A glycine, the middle one of three in a row along a strand, stands out in this site on a barstar (barnase inhibitor) domain-containing protein from Gammaproteobacteria. Helices bearing acidic residues lie nearby. The binder is a nanobody, and its variants are compared in turn with the working design, the best one so far. Every structure here is computed, and every statement about binding is a prediction drawn from a modelled interface, with nothing measured.

Target sequence: MDVTFFTEVDDNAFKSSDDIPDDSILGGGRFTKDNISELLECFKSGSSAQTDNLWLLSVNFSETLSIIDDEKIKIIAEHWSQESSWGNTDVNAVDLANHLLELKYSYSNSSKRIWVFFE

Starting nanobody: QLQLVESGGGLVQAGGSMRLSCAASGFADIRAAGWHRQAPGKQRELVAKIKGSSTTYDDSVKGRFTISRDNTKNTVYLQMNSLKVEDTAVYYCAALVKEKGYFGTYWGQGTQVTVSS

A model of the two together, with the target as the first chain:
């Protein structure tokens, strides 16, 4: 699935990622819902599904992202790369770390809740 | 793939001015662009962003720095005036691009700006 992480706006129900305001977009990638659920577990975090394709992430995720350093991001990416949702795919932990670093840098100076859109 | 190359950094005295440039190469659909900076021992922080005519600035640089874009040259600029020693950092250009159905941020390698008293 195509996944978009974004910071909260007034109405977060979108039909397409093209409708998400660019200033709110943190990043994304090609992931399954199970991949994202396991990422949230690596952050000791969770989500609330607003629809099948729209999740509100726990406050703990955004709080952690705002203070976490790059070294800890790399450790989380290594753990995430070893989770079962990848199946037998040899996923690259460095590529996952780069995705998480993009989220961290884009979230800089934000206090808004983080959402995930799947399409 | 998109490549971003920063230039214009160097040594400047406090109170001085400097203009940074970020040239994008590789034909890409850039939705937004910005400048970030990282001082030694600190986290990378946003300095300024531009999308179309909309601009956003960190409070520490507001009124001193100006971001602009020349679409004909595919280049983003940061004009830095009234520089302070606290502005000493590596400055990184970033671009928001939609590829493969998702959004990603691409980064340049950075340019050093050193402000001496």
């Amino acid at each position: 699935m195509d996944v978009t992480f974004f910071t909260e706006v007034d109405d977060n129900a979108f039909k397409s990622s093209d409708d998400i305001p660019d200033d709110s977009i943190l990043g994304g990638g090609r992931f399954t819902k199970d991949n994202i659920s396991e990422l949230l577990e690596c952050f000791k975090s969770g989500s609330s599904a607003q629809t099948d394709n729209l999740w509100l992430l726990s406050v703990n995720f955004s709080e952690t992202l705002s203070i976490i350093d790059d070294e800890k991001i790399k450790i989380i990416a290594e753990h995430w790369s070893q989770e079962s949702s990848w199946g037998n795919t040899d996923v690259n932990a460095v590529d996952l770390a780069n995705h998480l670093l993009e989220l961290k840098y884009s979230y800089s100076n934000s206090s808004k809740r983080i959402w995930v859109f799947f399409e | 793939q998109l490549q971003l190359v920063e230039s214009g950094g160097g040594l400047v005295q406090a109170g001085g001015s400097m203009r940074l440039s970020c040239a994008a190469s590789g034909f890409a659909d850039i939705r937004a662009a910005g400048w970030h900076r990282q001082a030694p021992g600190k986290q990378r922080e946003l300095v300024a962003k531009i999308k179309g005519s909309s601009t956003t600035y960190d409070d520490s640089v507001k009124g001193r720095f100006t971001i602009s874009r020349d679409n004909t040259k595919n280049t983003v600029y940061l004009q830095m005036n009234s520089l302070k020693v606290e502005d000493t950092a590596v400055y990184y250009c970033a671009a928001l691009v939609k590829e493969k159905g998702y959004f990603g941020t691409y980064w340049g390698q950075g340019t050093q700006v050193t402000v001496s008293s």

Numbering runs sequentially along each chain and follows no antibody scheme.

The first mutant carries Arg31Tyr, in CDR1. The starting design cannot be placed reliably on the target, so the arginine has no known partners. The mutation is predicted to impair binding. The tyrosine version is equally hard to place, and although losing a positive charge near an acidic target may matter, no contacts confirm this.

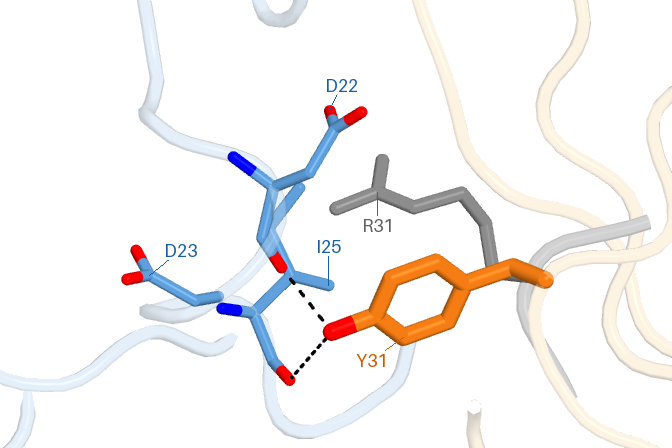
Arg31Tyr near target Asp22, Asp23 and Ile25, with the old binder laid onto the new pose, the old side chain gray, the new one orange and target residues blue. Only one of the repeated predictions is pictured each time, with dashes for its possible hydrogen bonds; only those that persist from model to model count as bonds in the text.

Tyr102Arg replaces a CDR3 aromatic whose contacts are likewise undefined. By the model, this mutant is less likely to bind than the start. Its position on the target stays uncertain, leaving the result unexplained.

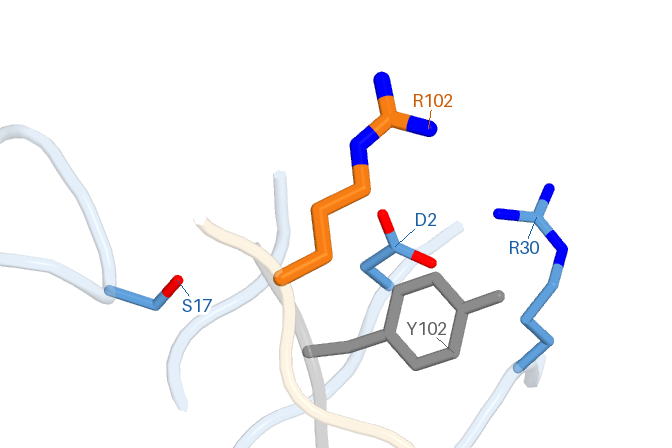
Tyr102Arg near target Asp2, Ser17 and Arg30, with the old binder overlaid on the new pose.

Gly104Tyr puts a ring on a CDR3 glycine with no assignable partner. Predicted binding is impaired. No dependable arrangement emerges, so the cost cannot be traced to a contact.

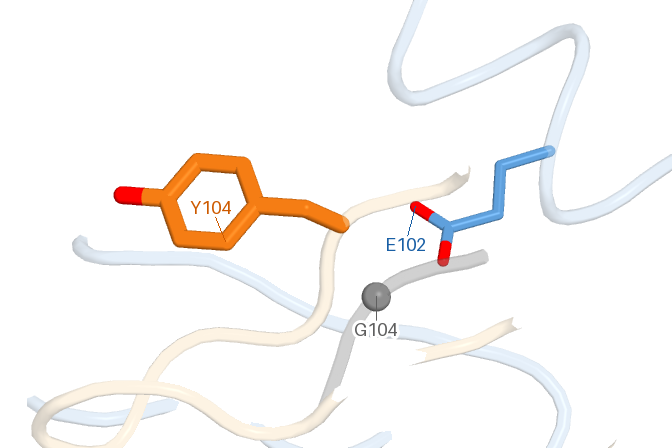
Gly104Tyr beside target Glu102.

Gly101Tyr makes the same exchange at another CDR3 glycine, also without defined contacts. Predicted binding is about unchanged, and the start remains the working design. The tyrosine only grazes target Arg30, probably too lightly to matter.

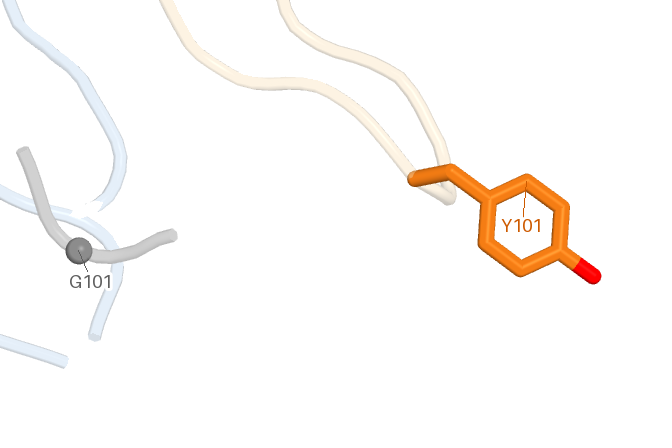
Gly101Tyr, with the old binder overlaid on the new pose and no target residue near enough to draw.

Gly104Asn gives the unplaced glycine at binder position 104 a small polar side chain. The model finds this mutant about as likely to bind as the start, and it is not kept. The nanobody still has no settled orientation.

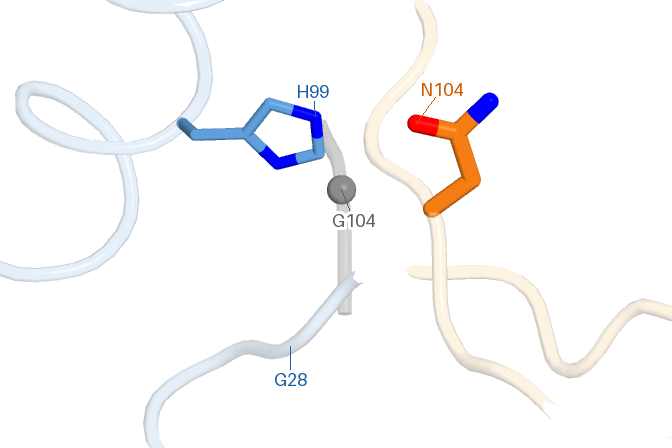
Gly104Asn near target Gly28 and His99, with the old binder overlaid on the new pose.

Tyr102Val exchanges the CDR3 tyrosine, still without known partners, for a short branched side chain. It is predicted to improve binding greatly and becomes the working design. The nanobody now has a defined pose, with the valine against target Asp2, Gly28, Gly29 and Arg30. Valine favors an extended backbone and can plausibly lie close to this glycine-rich strand, where tyrosine and arginine may be too large.

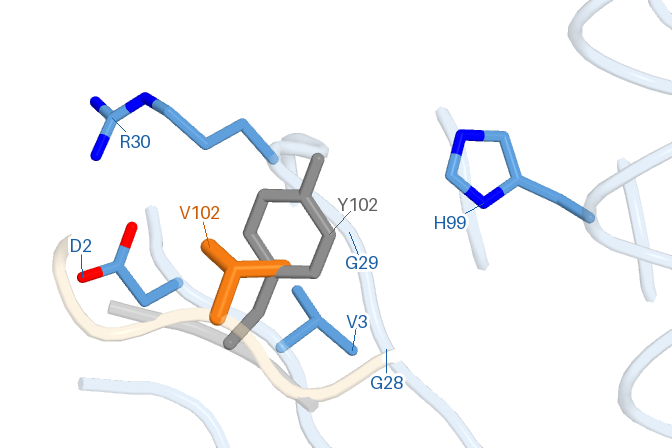
Tyr102Val among target Asp2, Val3, Gly28, Gly29, Arg30 and His99.

Phe103Tyr adds a hydroxyl to the neighboring CDR3 ring, which rests on target Ser17 and Ile25 while its backbone hydrogen-bonds to that of target Gly28. The mutant is less likely to bind, by the model. Tyrosine keeps those contacts and adds a hydrogen bond to the Ser17 backbone, and binder Thr105 engages target Glu102. However, framework Gln43 and Leu46 lose hydrogen bonds to target Ile68, Lys104 and Ser108, which may outweigh the gains.

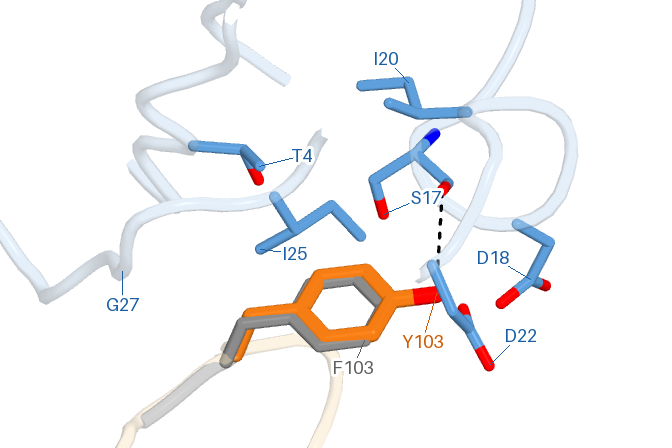
Phe103Tyr with target Ser17, Ile25 and surrounding residues.

Gly104Asn is now made on the Val102 design, where the glycine just brushes target Glu102. Here it is predicted to impair binding. Asparagine makes only glancing contact with target Gly28, His99 and Glu102, while framework Gln43 loses hydrogen bonds and framework Glu45 leaves target Asn109. The side chain seems to take up room without earning a firm interaction.

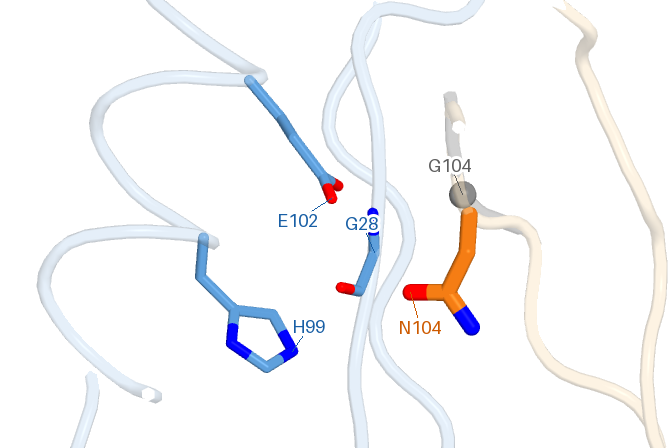
Gly104Asn beside target Gly28, His99 and Glu102.

Phe103His puts a smaller, polar ring in place of the one lying on target Ser17 and Ile25. The model makes this mutant less likely to bind. The pose shifts, and histidine instead meets target Asp2 and hydrogen-bonds to target Thr4 and the Val3 backbone. Binder Lys49 gains a salt bridge to target Glu102, but the new contacts apparently do not repay the lost packing, Gly28 pairing and framework hydrogen bonds.

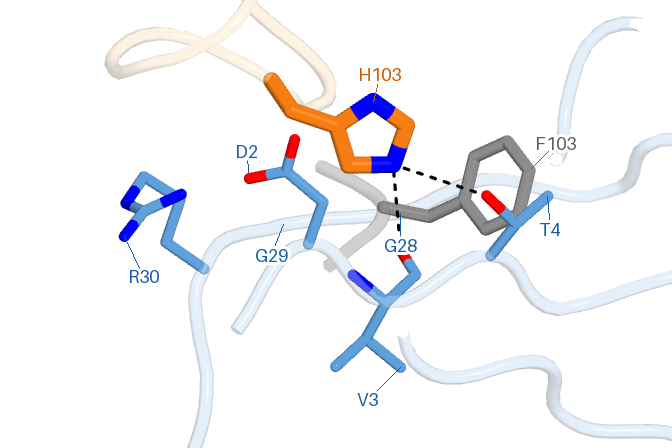
Phe103His near target Asp2, Val3, Thr4 and Gly28 to Arg30, with the old binder overlaid on the new pose.

Lys51Val, in CDR2, replaces a lysine that lies against target Asp22 and forms a salt bridge with it. Predicted binding improves by a large margin, and the mutation joins Tyr102Val in the working design. Valine sits against target Asp22 and Asp23, binder Thr105 gains hydrogen bonds to target Glu102, and some framework hydrogen bonds are lost. A compact side chain may let the loops seat better, and an exposed salt bridge is often worth little.

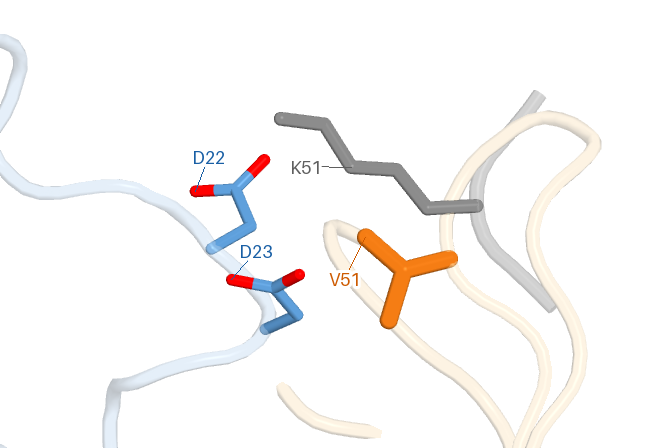
Lys51Val beside target Asp22 and Asp23.

Phe103Leu removes the CDR3 ring, which now contacts target Thr4 as well as Ser17 and Ile25. By the model, the mutant is far less likely to bind. It can no longer be placed with confidence, suggesting that hydrophobicity alone cannot stand in for the broad, flat ring.

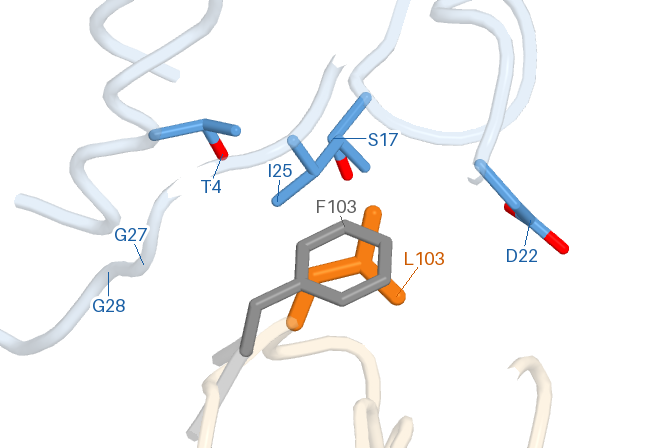
Phe103Leu among target Thr4, Ser17, Asp22, Ile25, Gly27 and Gly28.

Phe103Tyr returns on the Val51 background, altering the same ring against target Thr4, Ser17 and Ile25. It is again predicted to impair binding. The local packing and the backbone bond to target Gly28 survive, but binder Arg31 loses its salt bridge to target Asp18 and framework Gln43 changes partners. Accommodating the hydroxyl may disturb the fit elsewhere.

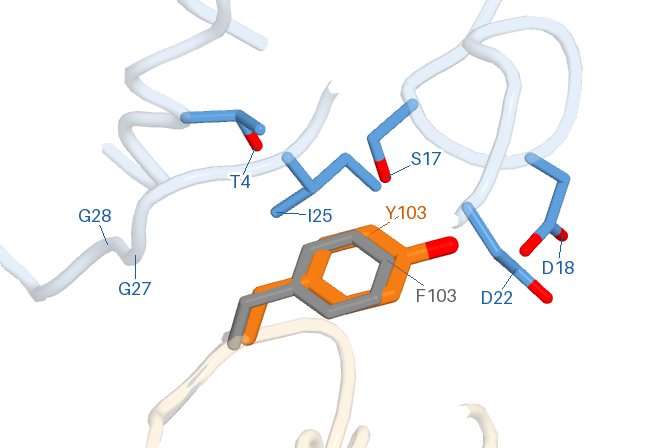
Phe103Tyr with target Thr4, Ser17, Asp18, Ile25 and their neighbors.

Gly101Phe enlarges a CDR3 glycine that skims target Asp2, Ser17 and Glu119. Predicted binding is severely impaired. The ring settles on Asp2, but binder Lys100 and Val102 lose contacts with target Arg30, and binder Thr105 loses a hydrogen bond to target Glu102. Bulk here probably displaces a seated loop, which could explain why tyrosine makes little difference in the unseated starting design.

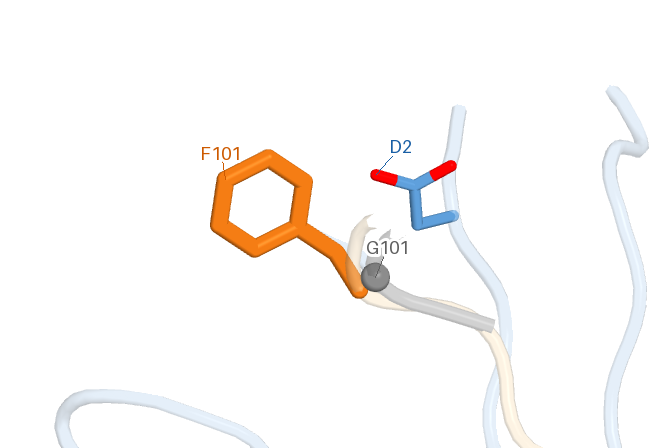
Gly101Phe beside target Asp2.

Leu96Tyr changes a CDR3 leucine that leans on target Ile25. This mutant is much less likely to bind, by the model. Tyrosine gives up Ile25 and scarcely reaches target Ser106, while binder Lys49 loses its hydrogen bond to the target Asp23 backbone. The larger, more polar ring probably does not fit the leucine's nonpolar niche.

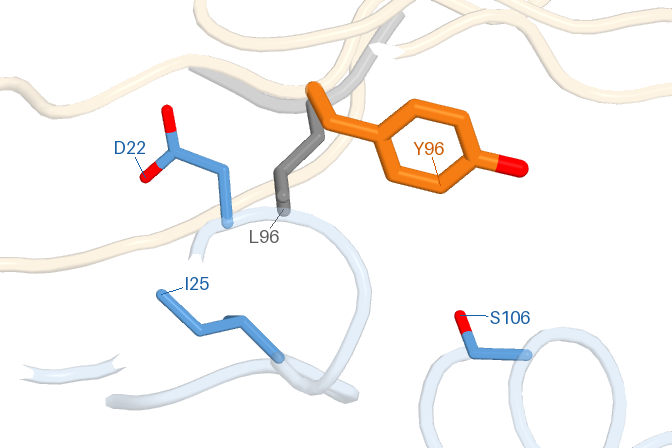
Leu96Tyr among target Asp22, Ile25 and Ser106.

Val102Ala trims the CDR3 valine that covers target Asp2, Gly29 and Arg30. The mutation is predicted to impair binding. Alanine retains only Gly29, and hydrogen bonds from binder Lys100 to target Arg30 and from binder Thr105 to target Glu102 disappear. Taken with tyrosine and arginine, this points to a preference for intermediate size.

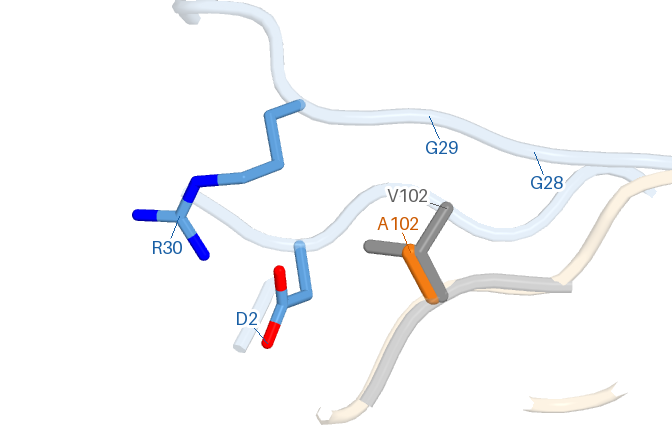
Val102Ala beside target Asp2, Gly28, Gly29 and Arg30.

Gly104Arg places a long, positive side chain on the CDR3 glycine that hardly reaches target Glu102. It is predicted to improve binding and is carried forward. Arginine forms a salt bridge with Glu102 and both lies against and hydrogen-bonds to target His99. The framework gains contacts at target Ser108 and Asn109, though binder Gln43 and Val51 lose some. Reach and charge together probably supply what asparagine and tyrosine lack, although those are tested on earlier backgrounds.

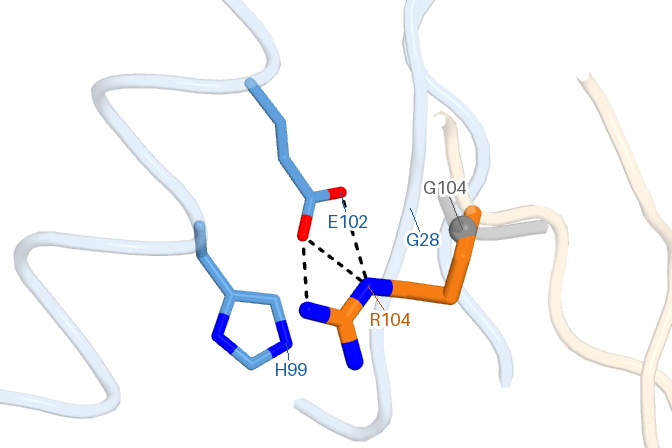
Gly104Arg beside target Gly28, His99 and Glu102.

The best design overall is Lys51Val/Tyr102Val/Gly104Arg. It has a confidently modelled interface and is far more likely to bind than the start, by the model.

Final nanobody: QLQLVESGGGLVQAGGSMRLSCAASGFADIRAAGWHRQAPGKQRELVAKIVGSSTTYDDSVKGRFTISRDNTKNTVYLQMNSLKVEDTAVYYCAALVKEKGVFRTYWGQGTQVTVSS

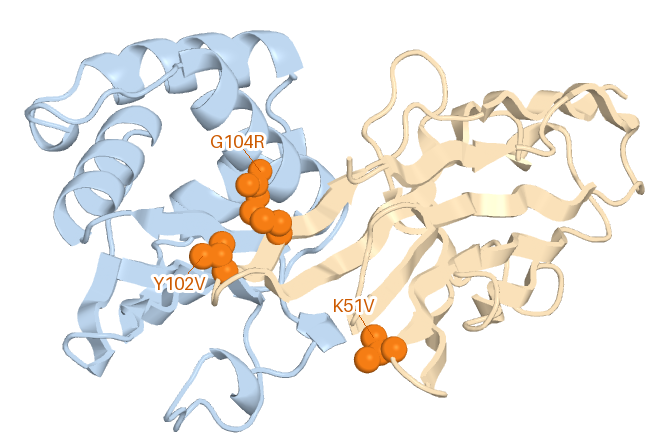
The whole final complex, with the target pale blue, the binder pale orange and the side chains of Lys51Val/Tyr102Val/Gly104Arg as orange spheres.

The predictions favor a binder whose CDR3 lies closely along the target's glycine-rich strand, with hydrogen bonds from binder Phe103 and Thr105 to the backbone of target Gly28 and Leu26. Binder position 102 does best with a compact branched side chain over target Asp2 and Gly29, and position 103 with phenylalanine on target Ser17 and Ile25. Leucine at binder position 96 also covers Ile25, while arginine at 104 reaches target His99 and Glu102.

Around this core, the target's acidic Asp18 and Asp22 are met by binder Arg31, with binder Lys98 also at Asp18. Yet valine is favored over lysine at binder position 51, so charge matching is not a sufficient guide. The nanobody framework adds a second patch around target Tyr105 to Asn109, which no mutation probes directly.

The predictions disfavor bulk at binder position 101 once the loop is seated, tyrosine at 96, very large or very small residues at 102, tyrosine, histidine or leucine at 103, and asparagine or tyrosine at 104. They favor new polar contacts where the close fit of CDR3 and the hold of the framework can both be kept.